# Fitting a nanobody to ribosomal protein uS19

The surface covered by this nanobody was a patch of helices and loops where hydrophobic side chains lay among lysines, a glutamine and a glutamate. It belonged to small ribosomal subunit protein uS19 from Brachyspira hyodysenteriae. All structures and outcomes here were computed, with nothing measured at the bench.

Target sequence: MSRSIKKGPFVDKNLFKKIQAGDNKHQIKTYSRASTIIPEMIGFTINVHNGKTFVAVYIQENMIGHKLGEFAPTRKFISHAGAAKVGKK

Starting nanobody (VHH): QLQLVESGGGLVQAGGSMRLSCAASGSSFVLTDGWHRQAPGKQRELVAAIDSLGIFYDDSVKGRFTISRDNTKNTVYLQMNSLKVEDTAVYYCARKILSGGVRQYWGQGTQVTVSS

Predicted complex (target, then binder):
Amino acid sequence: MSRSIKKGPFVDKNLFKKIQAGDNKHQIKTYSRASTIIPEMIGFTINVHNGKTFVAVYIQENMIGHKLGEFAPTRKFISHAGAAKVGKK
Amino acid sequence: QLQLVESGGGLVQAGGSMRLSCAASGSSFVLTDGWHRQAPGKQRELVAAIDSLGIFYDDSVKGRFTISRDNTKNTVYLQMNSLKVEDTAVYYCARKILSGGVRQYWGQGTQVTVSS
């Protein structure tokens, strides 16, 4: 039996279960960079793996429709006056 | 305020069927309707859900359980067929709504007991 949730945007099954449980809104971890941000996720902090570490992503309304991985880049960006350029190599 | 009231639980023999109902009161912009269950000594787990993107079933119930919604009665159903002793749990309906933010409401639960 095919999963009906896979028609249209993809959401990882285990991530979806955690979101629907409603617990631990700021301690959810996922490797699913390909999951689409859905309205049920608003107000959660989802910790998304970037290949090396988990990056905390606070879900806001304007992120709906984007993929989680878009907000957990594989390079650290330091944008501050006088900051060294990290990861430009 | 949104209230959810489950009904339809009880005692059933293995292999039997049962339908749970979740009547919602109040007007709201619904994001998700779902059924969860909690067996003694275990964590509550999502069983089935409906949202605008589709229907979800946990692998343990796929093919045996069917979630449905009657919008005219503001009621969500869980049809449970081929019941197993392992399905014994308190079943809760849950609704996520959009109301100034995402809010989640729970019913008080209904006991389902499957005897061998």
């Amino acid at each position: 039996m095919s999963r009906s949730i896979k028609k249209g945007p993809f959401v990882d099954k285990n991530l979806f279960k955690k979101i629907q449980a409603g617990d631990n809104k700021h301690q959810i971890k996922t490797y699913s960079r390909a999951s689409t941000i859905i309205p049920e996720m608003i107000g959660f902090t989802i910790n998304v793996h970037n290949g090396k570490t988990f990056v905390a992503v606070y879900i806001q309304e304007n992120m709906i429709g984007h993929k989680l991985g878009e907000f957990a880049p594989t390079r650290k960006f330091i944008s501050h006056a006088g900051a060294a350029k990290v990861g430009k190599k | 305020q949104l209230q959810l009231v489950e009904s339809g639980g009880g005692l059933v023999q293995a292999g039997g069927s049962m339908r749970l109902s979740c009547a919602a009161s109040g007007s709201s912009f619904v994001l998700t309707d779902g059924w969860h269950r909690q067996a003694p000594g275990k964590q509550r787990e999502l069983v089935a859900a409906i949202d605008s993107l589709g229907i979800f079933y946990d692998d343990s119930v796929k093919g045996r359980f069917t979630i449905s919604r009657d919008n005219t009665k503001n009621t969500v159903y869980l049809q449970m067929n081929s019941l197993k002793v392992e399905d014994t749990a308190v079943y809760y309906c849950a609704r996520k709504i959009l109301s100034g933010g995402v809010r989640q409401y729970w019913g008080q639960g209904t006991q389902v007991t499957v005897s061998s």

Numbering runs sequentially along each chain, without an antibody scheme. Each round began from the baseline, meaning the best design so far.

## The residues facing target Q20 and E40

Round 1 tried K96R in CDR3, which was predicted to bind far worse than the baseline. K96 had rested against target Q20 and E40 and hydrogen-bonded to the backbone of target I19. With arginine, the nanobody could not be placed reliably. The charge was unchanged, so perhaps the larger guanidinium group did not fit.

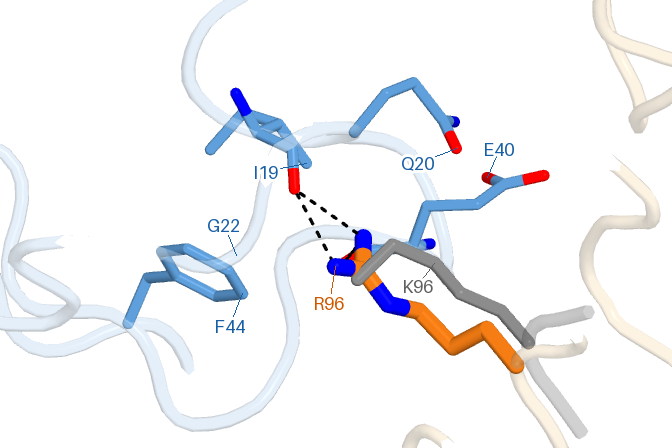
K96R near target I19, Q20 and E40, with the old side chain gray, the new one orange and target residues blue. Throughout, dashed lines are the polar contacts of just the one model drawn; the discussion ignores those that don't recur across predictions.

For L31Q, T32N and D58I in round 2, predicted binding was sharply down. L31 had touched target P39, T32 had hydrogen-bonded to target E40, and D58 had formed a salt bridge with target K17. No dependable pose emerged, and the three effects could not be separated.

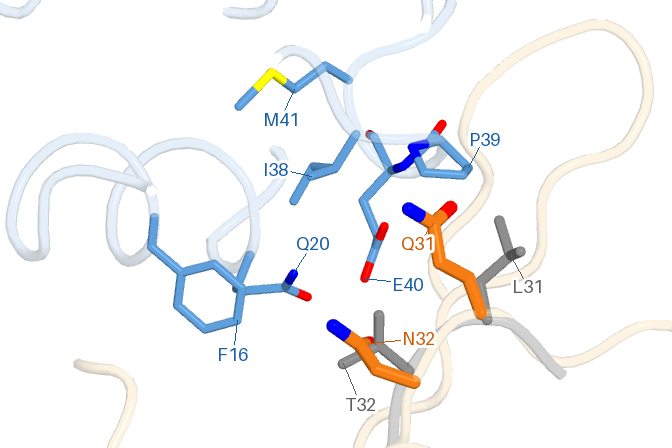
L31Q and T32N overlaid on the earlier pose, near target Q20, P39 and E40.

In round 3, D51Y in CDR2 greatly boosted predicted affinity and entered the baseline. The aspartate had sat close to target E40, whereas tyrosine lay against target F16 and I38. Binder S52 gained hydrogen bonds to target E40 and binder L53 reached target F10, although T32 slipped off target Q20. The substitution probably relieved repulsion between two acids while covering hydrophobic surface.

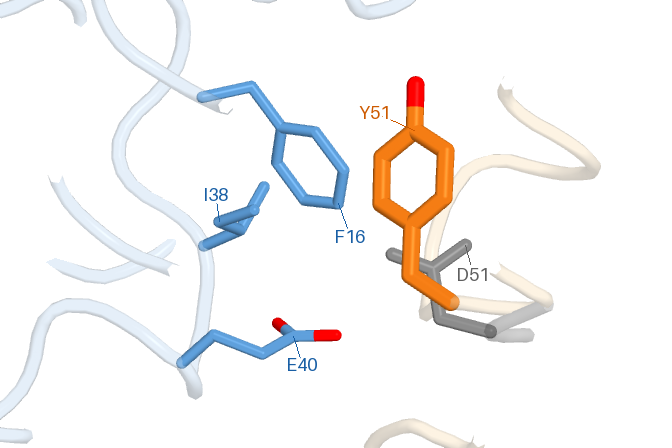
D51Y beside target F16, I38 and E40.

## CDR2 and the flanks of CDR3

Carrying F56Q, V102M and Q104N, the round 4 design fell far short of the baseline in modelled binding. Q56 kept the phenylalanine's contacts with target K13 and F16 but lost target K17. M102 settled against target E40, N104 made no lasting contact, and binder H36 and K96 came away from target Q20. Losing an aromatic ring along the helix was one plausible cause.

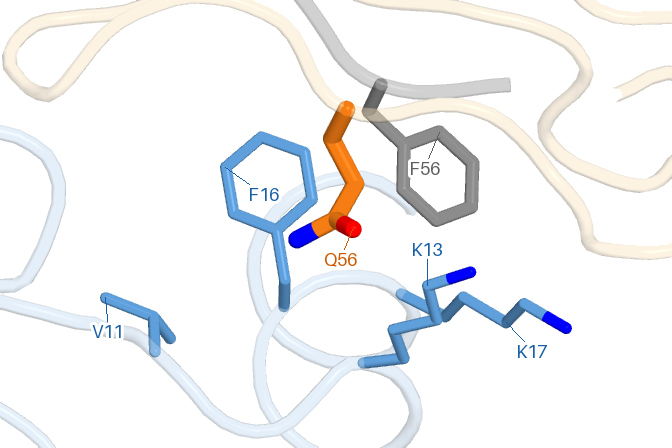
F56Q beside target K13, F16 and K17.

The prediction for Y51L, S52N and L53K in round 5 was a steep drop in binding. L51 reached target F16 but no longer I38, N52 lacked serine's hydrogen bonds to target E40, and K53 only grazed the target where leucine had nestled against its P9, F10 and I38. CDR2 apparently lost hydrophobic and polar fit together.

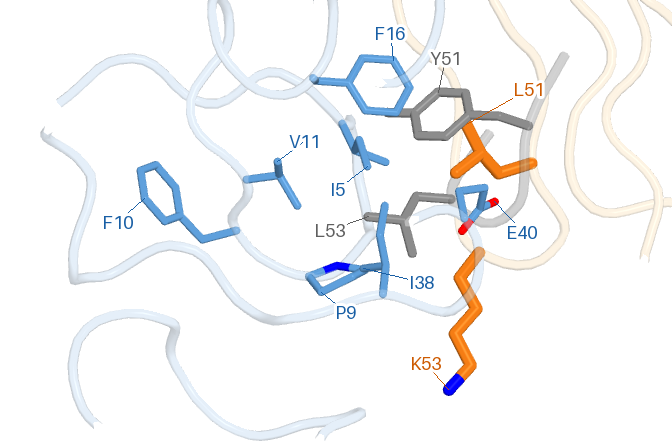
L53K and Y51L near target P9, F10, F16 and I38.

F56Y, D58Y and Q104L compromised predicted affinity in round 6. Y56 lost contact with target K13, and Y58 merely brushed target K17 where aspartate had made a salt bridge. New contacts from L104 to target G22 and T32 to target Q20 seemingly did not compensate.

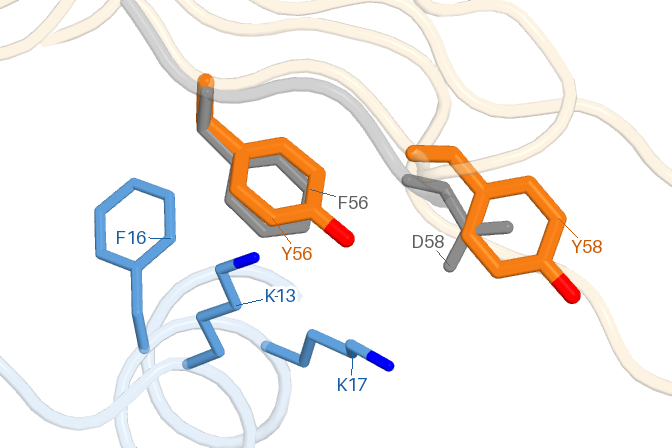
F56Y and D58Y beside target K13, F16 and K17.

Round 7 combined D58G, K96D and Q104L, which badly underperformed the baseline in computed binding. No convincing complex formed. Glycine could not keep the salt bridge to target K17, and D96 may have put an acid beside target E40, but neither explanation was tested alone.

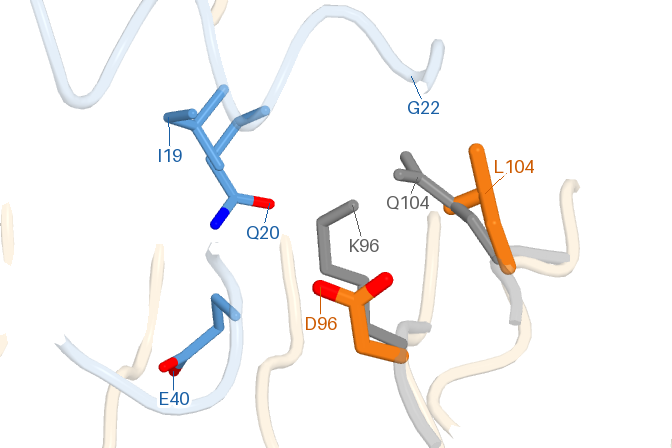
K96D and Q104L overlaid on the earlier pose, near target Q20, G22 and E40.

With Q104T in round 8, predicted binding was flat, and the baseline stood. Glutamine had only skimmed target Q20 and G22, so threonine's lack of steady contact probably cost little. Elsewhere, contacts shuffled: for example, binder V102 met target E40 as K96 left it.

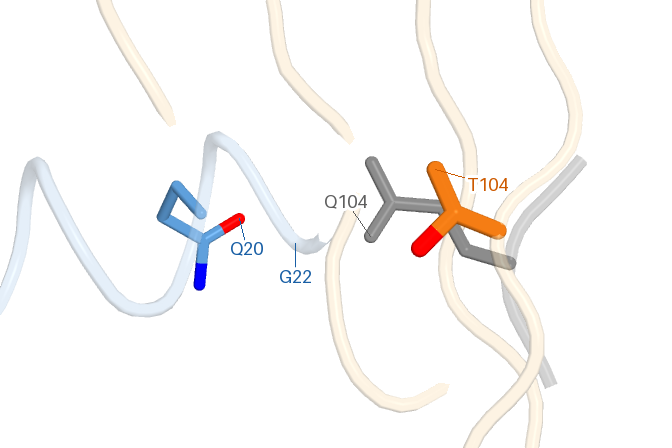
Q104T near target Q20 and G22.

## Across the three binding loops

The I97L substitution in round 9 left predicted affinity about the same and was not kept. Neither side chain at this CDR3 position touched the target consistently.

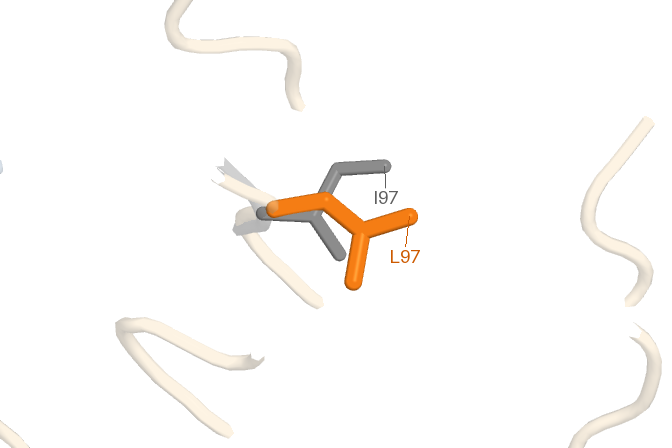
I97L, with no target residue close enough to draw.

In round 10, the nanobody carrying S52M underperformed the baseline in predicted binding. Serine had hydrogen-bonded to target E40, including through the backbone, while methionine held no stable contact. This single substitution suggested that a small hydroxyl side chain suited the spot, consistent with asparagine also losing those bonds.

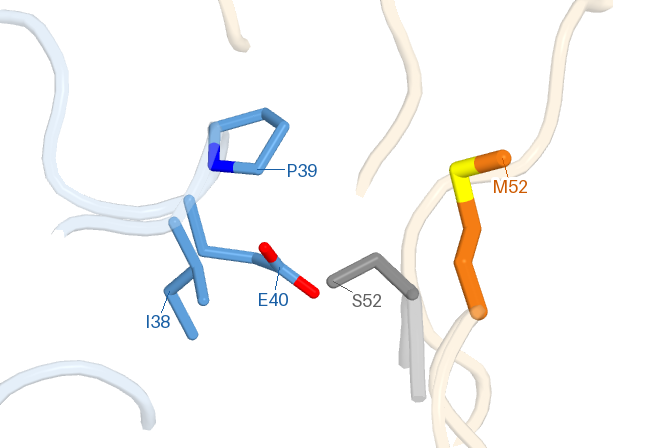
S52M beside target I38, P39 and E40.

For L31T, F56D and D58A in round 11, computed binding was far lower, with no trustworthy pose. The substitutions removed a leucine from target P39 and E40, an aromatic ring from target K13, F16 and K17, and the acid paired with that K17. Any of these losses could have mattered.

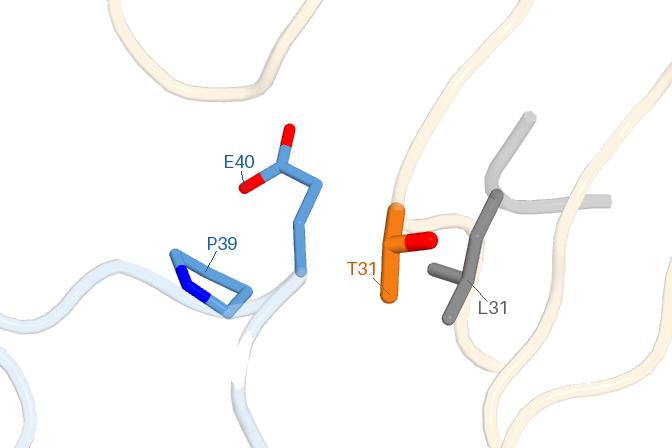
L31T beside target P39 and E40.

Round 12 brought F29D, K96L and G101P, which raised predicted affinity and were all carried forward. Like lysine, L96 lay against target Q20 and E40, suggesting that this contact needed an aliphatic chain more than a charge. Position 29 stayed off the target, and P101 lightly touched target K25. Binder T32 regained target Q20, and V102 pressed against target E40. No single substitution could take the credit.

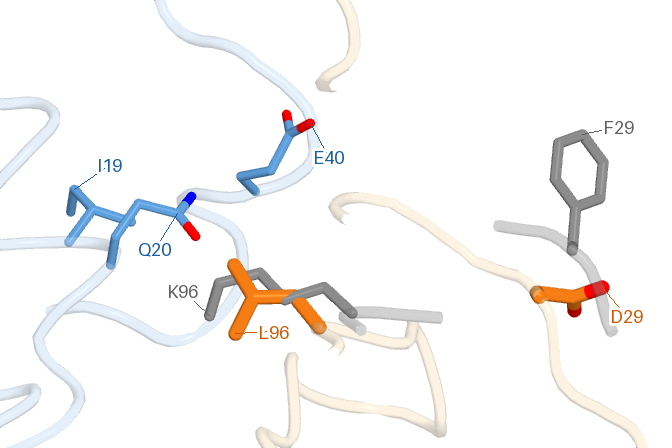
K96L and F29D, with target I19, Q20 and E40.

## CDR3 and the edge near target I42

With L96K, I97L and V102L, the round 13 design roughly matched the baseline in modelled binding and was not adopted. K96 made only glancing contacts. L102 kept target I42 but lost valine's contact with target E40 and its backbone hydrogen bond to target K25. Gains from Y51 to target E40 and L53 to target V11 may have offset this.

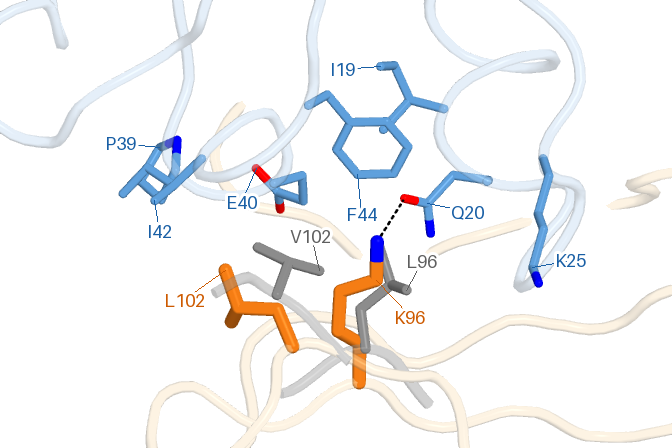
V102L and L96K near target Q20, K25, E40 and I42.

The call for L98Y in round 14 was essentially unchanged predicted binding, so leucine stayed. Tyrosine turned a faint contact with target I42 into a firm one and hydrogen-bonded to target E61. Binder K62 also came close to the like-charged target K13, possibly cancelling the benefit.

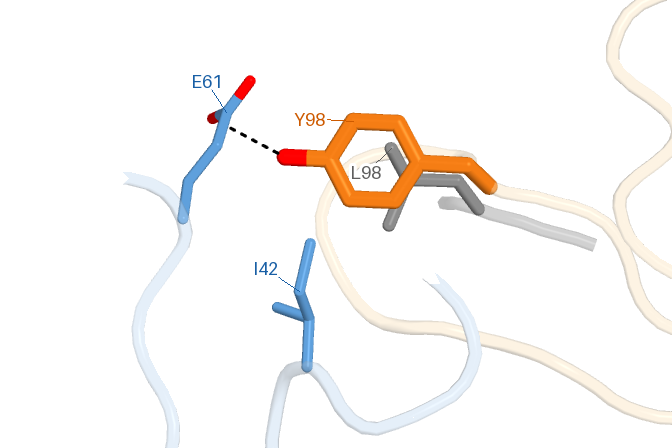
L98Y beside target I42 and E61.

In round 15, I97L alone, now on the round 12 baseline, reduced predicted affinity. Position 97 again had no regular contact before or after, while Q104 gained a hydrogen bond to the backbone of target G22. The contacts did not explain why a previously neutral substitution now hurt.

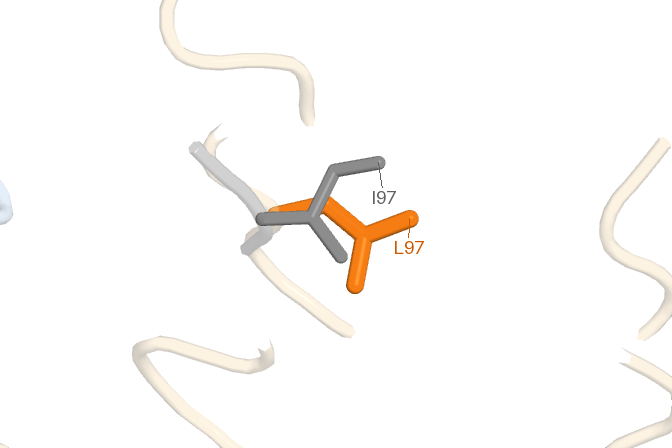
I97L, with no target residue within drawing distance.

## Around target F16 and Q20

Round 16 tried Y51V, G100Y and Q104P, which trailed the baseline by a wide margin in predicted binding and gave no reliable pose. Valine removed the ring covering target F16 and I38, and proline replaced a glutamine that in this baseline hydrogen-bonded to the backbone of target Q20. G100 had made no steady contact, though either CDR3 substitution might have reshaped the loop.

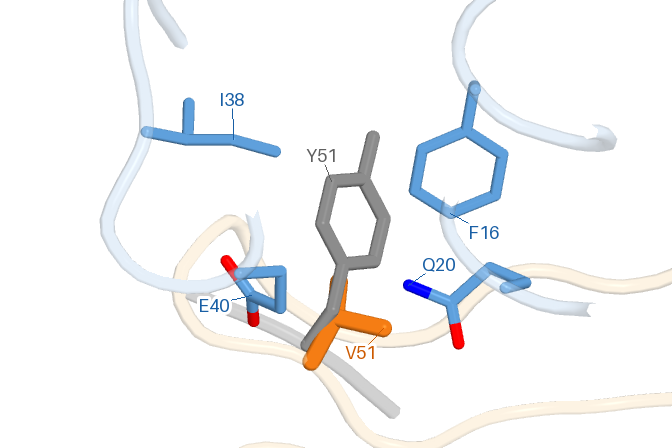
Y51V near target F16, Q20, I38 and E40.

For T32W in round 17, expected binding was heavily down. Threonine had hydrogen-bonded to both target Q20 and E40, and with tryptophan no credible placement was found. The indole was probably too bulky to bridge those polar side chains.

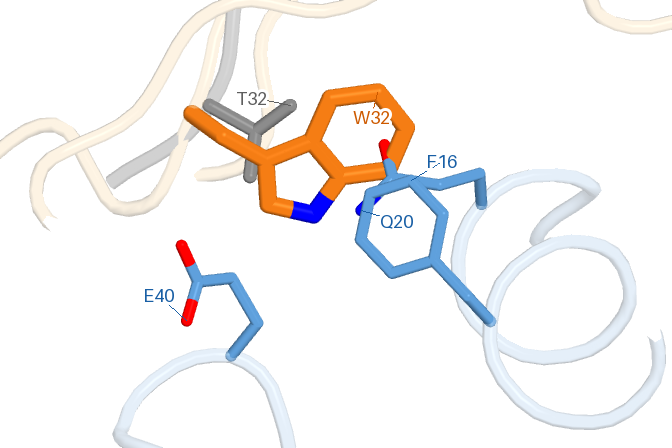
T32W overlaid on the earlier pose, near target F16, Q20 and E40.

## The whole interface

The best design was the one from round 12, carrying F29D, D51Y, K96L and G101P. It was predicted to bind far better than the starting nanobody, with moderate confidence in the modelled interface.

Final sequence: QLQLVESGGGLVQAGGSMRLSCAASGSSDVLTDGWHRQAPGKQRELVAAIYSLGIFYDDSVKGRFTISRDNTKNTVYLQMNSLKVEDTAVYYCARLILSGPVRQYWGQGTQVTVSS

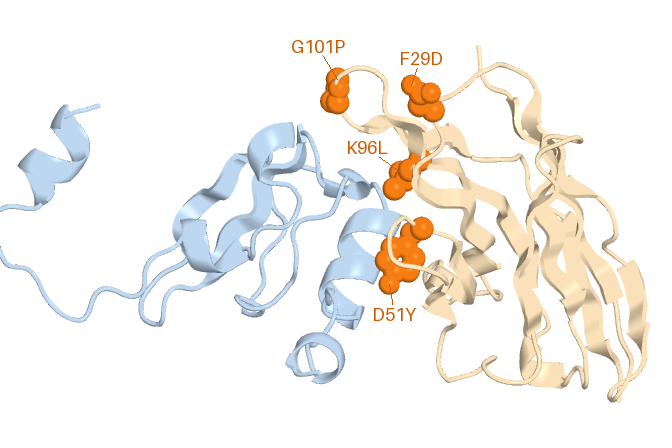
The final complex, with the target pale blue, the binder pale orange and side chains differing from the start as orange spheres.

Against this target, the predictions favored a CDR2 that covered hydrophobic surface while offering hydrogen bonds to target E40. The clearest evidence was for tyrosine at binder position 51, over target F16 and I38, and for the small hydroxyl residues S52 and, in CDR1, T32. Combined substitutions gave less direct support to keeping leucines at 31 and 53, phenylalanine at 56 along the target helix, and an acid at 58 opposite target K17. Binder position 96 accommodated leucine or lysine.

The predictions argued against an acid facing target E40, arginine at binder position 96, bulky side chains at 32 or 52, and polar replacements for the binder's hydrophobic contacts.